# Fitting a minibinder to the strand surface of CheW

The surface this binder covers is made mostly of β-strands, with an exposed backbone edge, a patch of valines and isoleucine, and several arginines and lysines around them. It belongs to CheW, a chemotaxis coupling protein, here from Spirochaetia.

The target sequence is: MAQPVSRGAQPDNKYVIFMMKDEEYGLEVLKVHEIVRIESIIPVPHSRPYFLGMMDIRGKVIPIIDLKGKLELDEGGTGNPDRAIIIEVEKRRIGLAVDRVSSVVQFRPEDIDQGPPAVKSVHTRYISGIGKLKERFIVLMNLDHLFSGEELSELFSQQRVGKM

The 68-residue binder starts as: PPNFNLSPALRAYVRFLVRRFLNGEAVGGEEVEEGGGKVLNLEIILDRYDDDEADEMIRLFLYLFVNQ

Computed backbone of the complex, before any changes:
Amino acid sequence: MAQPVSRGAQPDNKYVIFMMKDEEYGLEVLKVHEIVRIESIIPVPHSRPYFLGMMDIRGKVIPIIDLKGKLELDEGGTGNPDRAIIIEVEKRRIGLAVDRVSSVVQFRPEDIDQGPPAVKSVHTRYISGIGKLKERFIVLMNLDHLFSGEELSELFSQQRVGKM
Amino acid sequence: PPNFNLSPALRAYVRFLVRRFLNGEAVGGEEVEEGGGKVLNLEIILDRYDDDEADEMIRLFLYLFVNQ
Repeated sequence: MAQPVSRGAQPDNKYVIFMMKDEEYGLEVLKVHEIVRIESIIPVPHSRPYFLGMMDIRGKVIPIIDLKGKLELDEGGTGNPDRAIIIEVEKRRIGLAVDRVSSVVQFRPEDIDQGPPAVKSVHTRYISGIGKLKERFIVLMNLDHLFSGEELSELFSQQRVGKM
Repeated sequence: PPNFNLSPALRAYVRFLVRRFLNGEAVGGEEVEEGGGKVLNLEIILDRYDDDEADEMIRLFLYLFVNQ
């Protein structure tokens, strides 16, 4: 007496948790390609203030963005970010420099409040929701709206390596 | 399978950590709250192993999450 079981939904939501200043943020694990130490960054002249430069990651030259600067949390690139979280946007890779990476969390559906809540430190267009963990609230990031089309064009035009 | 620059012992350790996390255990010593999600604390890797080993362990870790 067997019953067929329909599977229609993704049961697990896993997020990489990272820190910027004293706040916790999350990115969906499925959108994270890798996490690497920040080492030698090759600066790019005439770039946006939050664009730290390019980093060679196993033979691929990837633009590195100061996420605090992009989100306007800390002006002037004075932070010393520890890790870059490599994500894919429109089939291209971008590194997000963050202060540190701490954990992976799988939230239960009831622990996520979806939609763009009002968060004082971060513009609501960058937020997909809030995850609750113990007594802490984790800002879940919306990567689809992190960069404009113009910003993406500028970032990826720098990946062309010219030898002159 | 992808090549990871890790000893067989470290590969086995990462697989063990992933299995525990996927089986509903908190990993890295934190208590799991009632009503809270599952937590894997990456500091047990990032703080205990040299930078090259830790990077490869995290890369294997993410690969195992994606390729269940």

Every structure and every effect on binding described here is predicted by computation, not measured.

In the starting model, binder residues 38 to 42 form backbone hydrogen bonds with target Gln106, Val104 and Ser102, while the binder's third helix lies against target Val29, Ile35 and Arg37. Each trial makes one or two substitutions in the working design, the best binder so far.

## The binder's strand and the loop before it

What does changing glycine 37 to proline do? Predicted binding is improved, and Pro37 joins the working design. Glycine only grazes the target from this loop, whereas proline rests against target Phe107, Asp111 and Leu133. Its ring adds nonpolar surface and restricts the backbone, and either could help. Elsewhere, binder Leu42 and Phe61 gain contact with target Val104, and binder Asp55 trades its salt bridge to target Arg37 for packing against Val36.

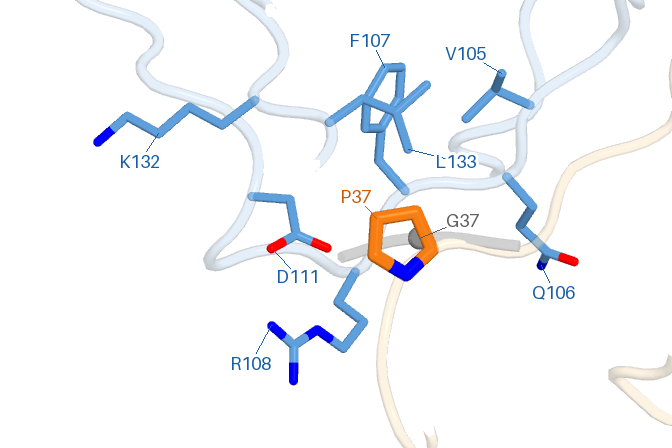
Glycine 37 to proline, with the old residue in gray, the new in orange, and target residues including Phe107, Asp111 and Leu133 in blue. The close-ups each come from a single predicted structure, whose polar contacts are dashed; some don't hold up in repeat predictions, and the text doesn't count them.

Does it matter if the same loop loses a charge, through glutamate 33 to glutamine? Predicted binding is essentially unchanged, so Glu33 stays. Glutamate has no steady partner in the working design, and glutamine's contact with target Lys134 brings no evident benefit.

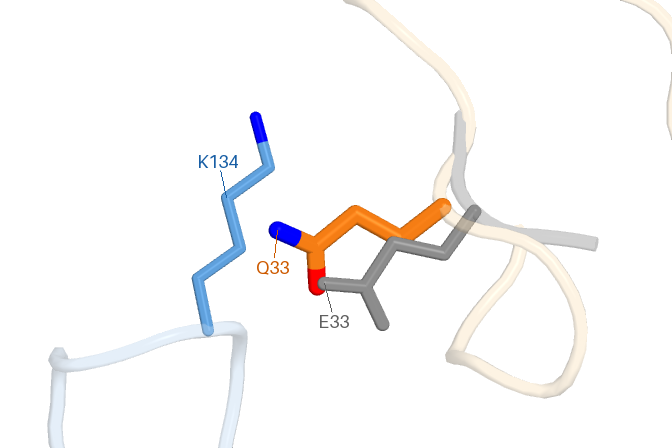
Glutamate 33 to glutamine, beside target Lys134.

How about proline 37 to serine together with leucine 40 to serine? The pair comes out far behind in the prediction. The binder can no longer be placed reliably, so its contacts are unknown. Small polar serines may give up both proline's packing and leucine's support of the strand that pairs with target Val104, but their effects cannot be separated.

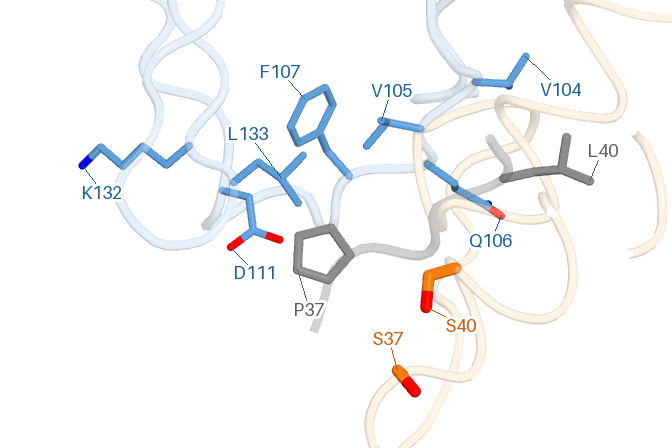
Proline 37 to serine and leucine 40 to serine, laid onto the earlier design's pose near target Val104, Phe107 and Leu133.

## The helices and strand around target Ile35 and Val104

What follows from leucine 46 to tryptophan in the second helix, with aspartate 55 to glutamate in the third? The predicted effect is positive, and both are carried forward. Leu46 touches target Arg83 and Val101 and has a backbone hydrogen bond to Arg83. Trp46 lies against target Ile35 and Arg83 and bonds to the backbone of Val101. The longer Glu55 keeps aspartate's contact with target Val36 and adds a hydrogen bond to the backbone of Arg37. Either substitution, or both, could account for the gain.

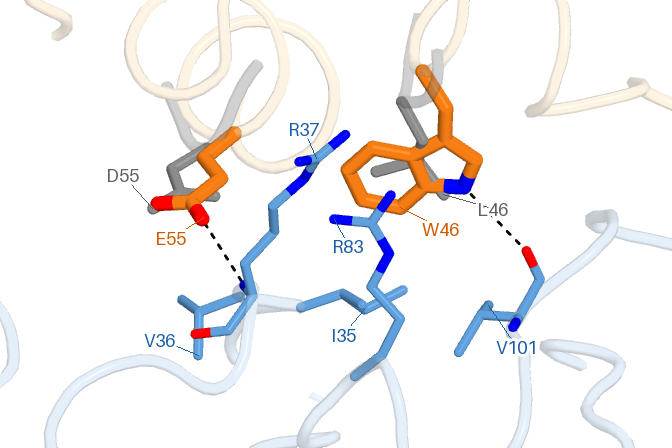
Leucine 46 to tryptophan and aspartate 55 to glutamate, with target Ile35, Val36, Arg37, Arg83 and Val101.

How does the strand respond to leucine 40 to histidine? This variant is far inferior by the score. The backbone bond to target Val104 persists, and binder Glu43 even gains contact with target Arg100 and Ser102, so the contacts do not explain the drop. A more polar side chain may support the binder's own fold less well.

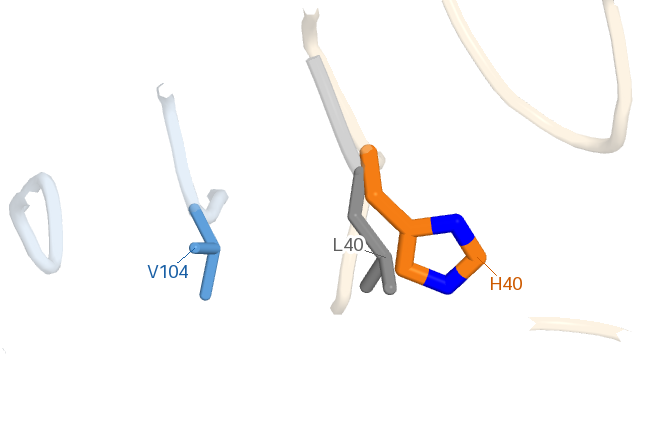
Leucine 40 to histidine, opposite target Val104.

What happens with a smaller side chain in the second helix, tryptophan 46 to isoleucine? The two come out about level in the prediction, and Trp46 stays. Isoleucine loses the contact with target Ile35 and the hydrogen bond, only brushing Arg83 and Val101, while binder Phe21 gains contact with target Val104. Tryptophan's interactions therefore look dispensable.

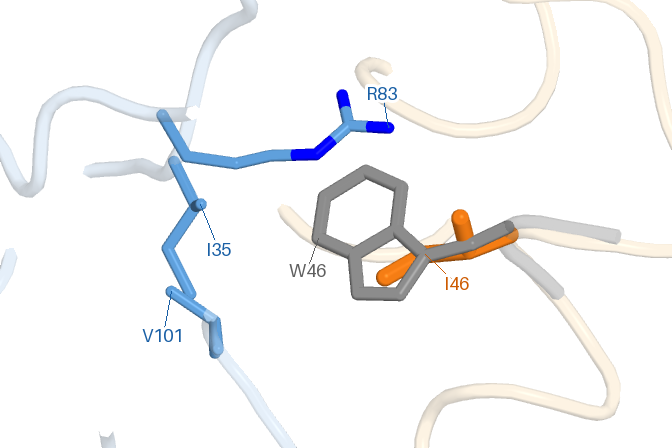
Tryptophan 46 to isoleucine, near target Ile35, Arg83 and Val101.

And an added hydroxyl in the first helix, phenylalanine 21 to tyrosine? It is predicted to destabilize the complex. Phenylalanine's packing against target Gln106 gives way to a hydrogen bond with that residue's backbone. A hydroxyl must shed water to make such a bond, and here the exchange may not pay.

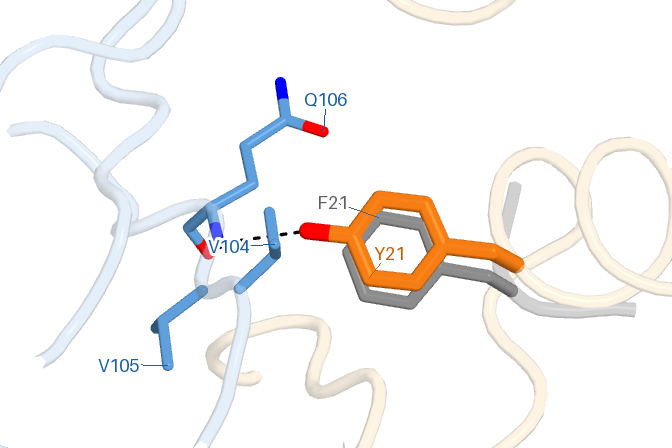
Phenylalanine 21 to tyrosine, beside target Val104, Val105 and Gln106.

What comes of two aromatic rings, leucine 42 to tyrosine and leucine 62 to phenylalanine? Predicted binding is greatly reduced. In the working design, Leu42 fits along target Ser102, Ser103 and Val104, and Leu62 meets target Ile35. The variant has no trustworthy bound arrangement to compare. Crowding is plausible, though either ring could be responsible.

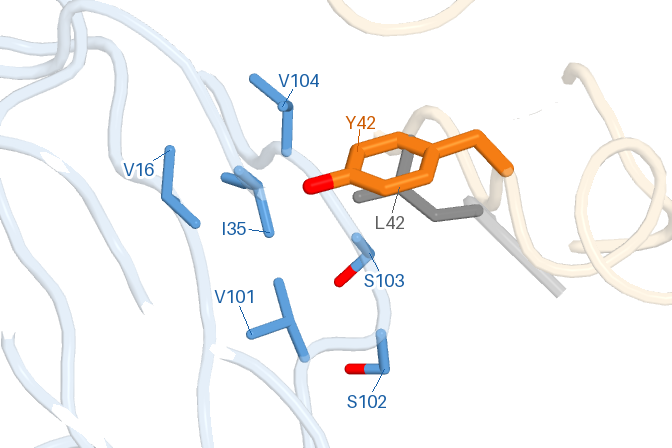
Leucine 42 to tyrosine, among target residues including Val16, Ile35, Ser102 and Val104.

What if the third helix gives up a ring, through phenylalanine 65 to leucine? The variant comes out far ahead in the prediction and becomes the working design. Phenylalanine touches target Lys14, Val29 and Val104. Leucine keeps only Val29, while binder Phe21 now reaches target Val104. The smaller side chain may let its neighbors settle more comfortably, even as it touches less itself.

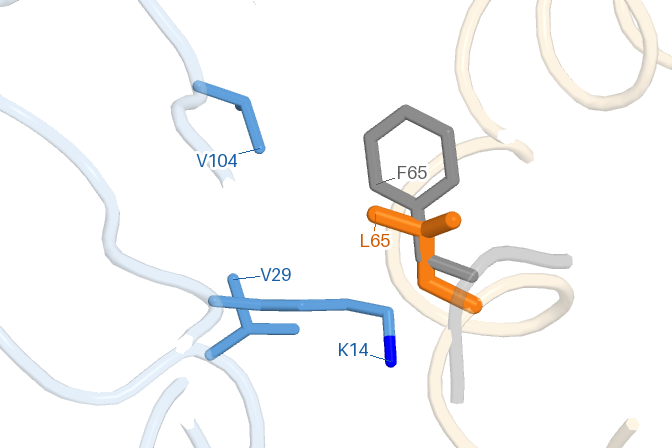
Phenylalanine 65 to leucine, with target Lys14, Val29 and Val104.

## From the loop to the second helix

Where does glutamate 34 to proline lead, combined with tryptophan 46 to phenylalanine? The predicted effect is about neutral, and neither is kept. Loop position 34 has no lasting target contact either way. Phe46 retains the packing against target Arg83 without the bond to Val101, and binder Ile58 takes up contact with target Ile35.

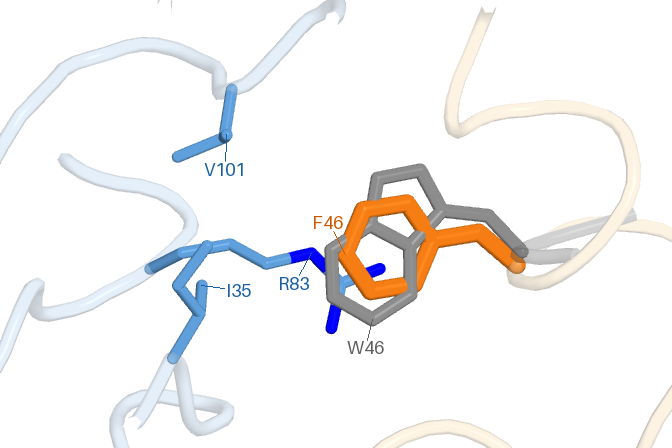
Tryptophan 46 to phenylalanine, near target Ile35, Arg83 and Val101.

What does the loop make of glycine 36 to leucine? The predicted effect is strongly negative. Glycine skims target Arg108, whereas leucine leans on target Lys134, which alone does not explain the loss. Glycine can adopt backbone angles that strain other residues, and the loop may need that freedom.

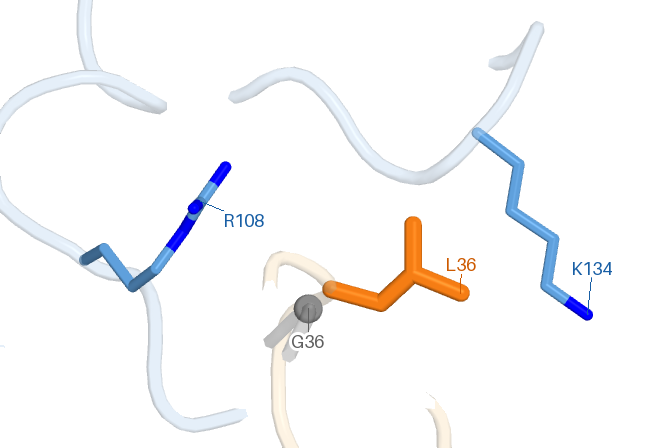
Glycine 36 to leucine, with target Arg108 and Lys134.

How does a nonpolar ring fare in the strand, as leucine 40 to phenylalanine? It is about equal by the score, so Leu40 remains. The backbone bond to target Val104 holds, and binder Glu55 gains contact with target Arg37. Set beside histidine, this suggests that nonpolar character matters more here than exact shape.

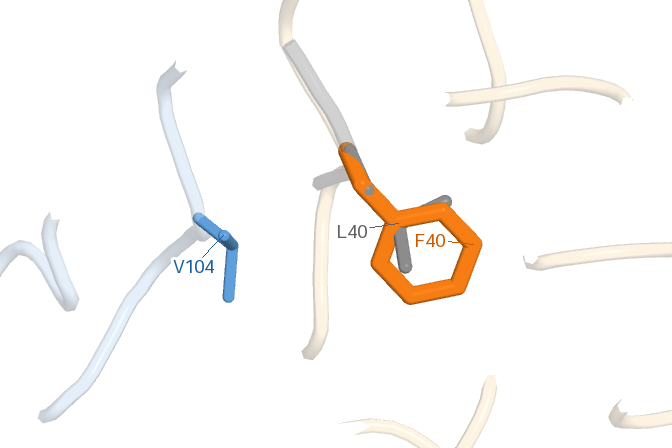
Leucine 40 to phenylalanine, opposite target Val104.

Does shortening an acid in the second helix, glutamate 43 to aspartate, make a difference? Predicted binding stays much the same, and Glu43 is retained. Both form a salt bridge with target Arg100, whose long, flexible side chain can probably accommodate either reach.

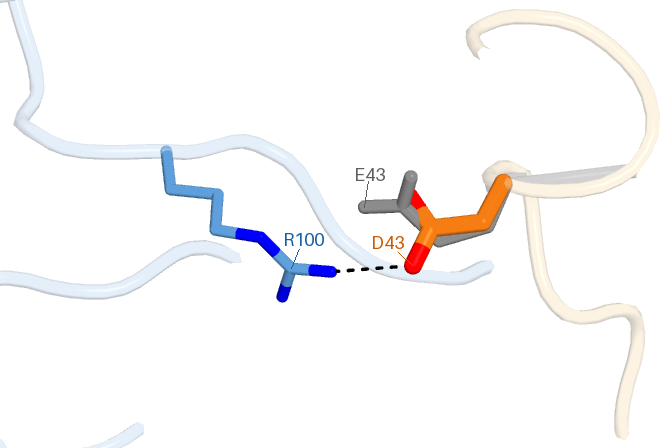
Glutamate 43 to aspartate, facing target Arg100.

What does glutamate 33 to glutamine do now that Trp46, Glu55 and Leu65 are present? Again the prediction hardly moves, and the working design stands. This time neither residue holds a target contact, consistent with a peripheral position.

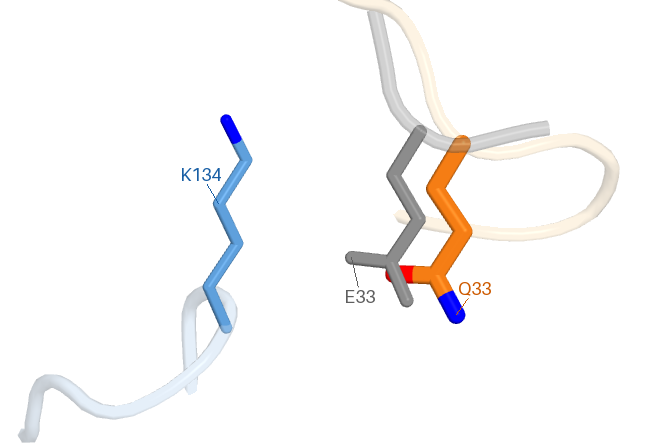
Glutamate 33 to glutamine, shown with target Lys134.

Suppose the loop exchanges one nonpolar residue for another, proline 37 to leucine? Predicted binding is reduced. Leucine still meets target Phe107 and Leu133, with Arg108 replacing Asp111. However, binder Val39 loses target Leu133, and binder Trp46 loses its bond to target Val101. Proline's advantage over both glycine and leucine may lie in its compact, rigid ring.

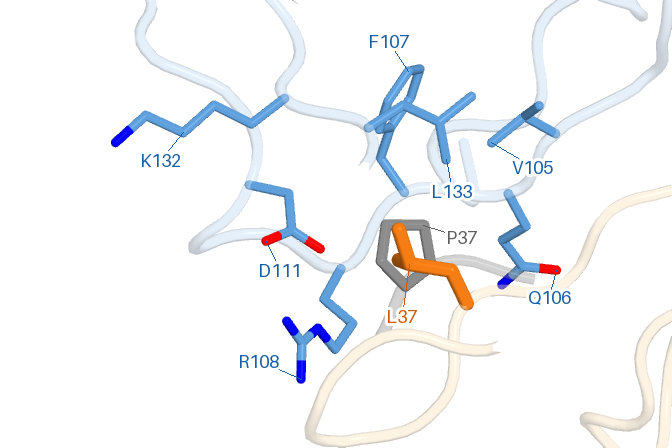
Proline 37 to leucine, near target Phe107, Arg108, Asp111 and Leu133.

What about tryptophan 46 to phenylalanine on its own? It comes out roughly even in the prediction and is not adopted. As before, the smaller ring keeps target Arg83 but loses Ile35 and the Val101 bond. Binder Ile58 again meets target Ile35, perhaps compensating.

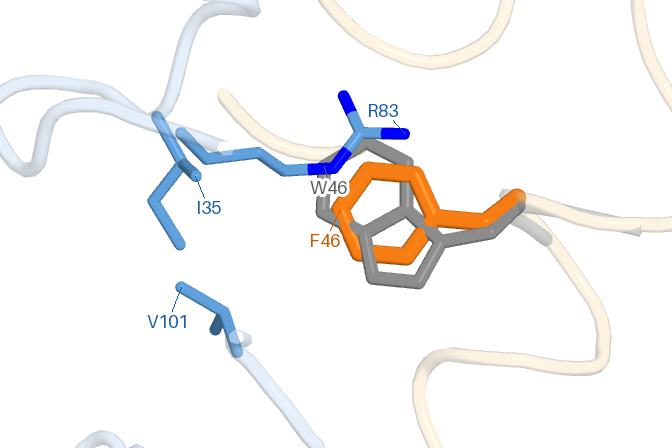
Tryptophan 46 to phenylalanine alone, with target Ile35, Arg83 and Val101.

Would a charge there, tryptophan 46 to glutamate, change matters? Predicted binding is about unchanged, leaving Trp46 in place. A salt bridge to target Arg83 replaces tryptophan's contacts, while binder Glu43 loses its bridge to target Arg100 and binder Leu42 loses target Val104. The gain and losses may cancel.

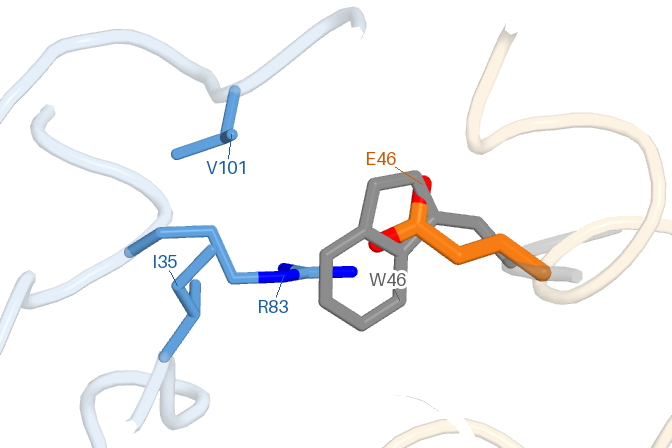
Tryptophan 46 to glutamate, beside target Ile35, Arg83 and Val101.

## The second and third helices

What results from leucine 42 to threonine with leucine 65 to methionine? Together they are predicted to destabilize the complex greatly. Thr42 adds hydrogen bonds to the backbone of target Val101 and Ser102 but loses Val104, and Met65 shifts from target Val29 to Lys14. Binder Glu30 also gains a salt bridge to target Lys134, and binder Ile58 touches target Ile35. The lost leucine packing may outweigh these additions, though neither substitution can be blamed alone.

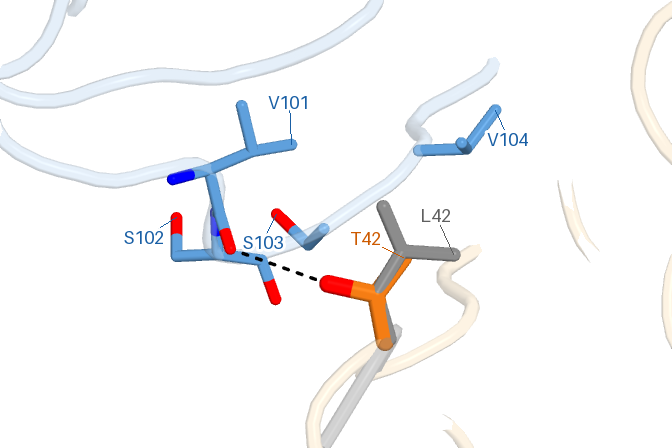
Leucine 42 to threonine, along target Val101, Ser102, Ser103 and Val104.

How does the third helix take glutamate 55 to tryptophan? The variant falls far behind in the prediction. Tryptophan spreads over target Ile35, Val36, Arg37 and Arg83 but lacks glutamate's bond to the Arg37 backbone. Its bulk, or the loss of an acid near these arginines, may cost more than the extra contact returns.

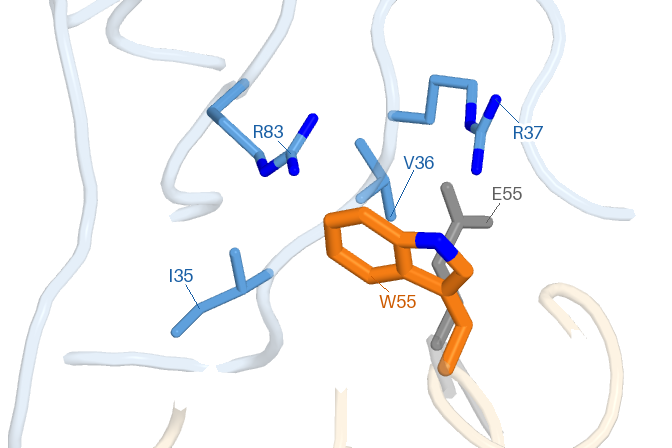
Glutamate 55 to tryptophan, against target Ile35, Val36, Arg37 and Arg83.

## The whole interface

The best design carries glycine 37 to proline, leucine 46 to tryptophan, aspartate 55 to glutamate and phenylalanine 65 to leucine. It is far superior to the start by the score, and its interface is modelled with confidence.

Its sequence is: PPNFNLSPALRAYVRFLVRRFLNGEAVGGEEVEEGGPKVLNLEIIWDRYDDDEAEEMIRLFLYLLVNQ

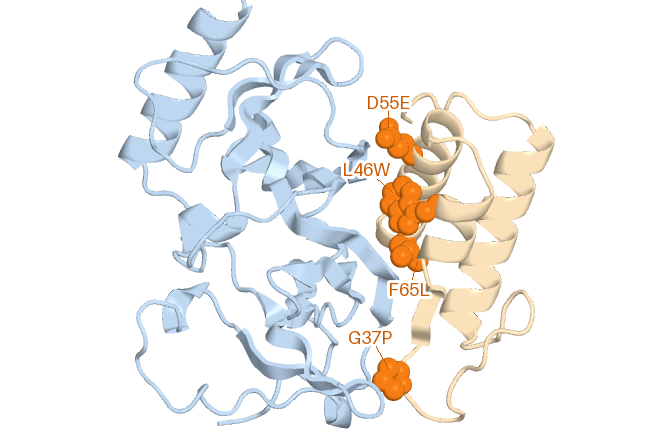
The final complex, with the target in pale blue, the binder in pale orange and side chains that differ from the start as orange spheres.

The predictions favor a binder that pairs its backbone with target Ser102, Val104 and Gln106 and surrounds that pairing with well-fitted nonpolar side chains. On the binder, that means phenylalanine at 21, proline at 37 after glycine at 36, leucine or phenylalanine at 40, and leucine at 65 against target Val29. Leucines at 42 and 62 are the safer choices, although the evidence comes only from paired substitutions.

Near the target's arginines, either acid serves at binder position 43, and glutamate is much preferred to tryptophan at 55. Position 46 is permissive, accepting tryptophan, phenylalanine, isoleucine or glutamate. The predictions argue against leucine at 36 or 37, histidine at 40, tyrosine at 21 and the bulky rings tried at 55 and 65, even where these offer more contact or a new hydrogen bond.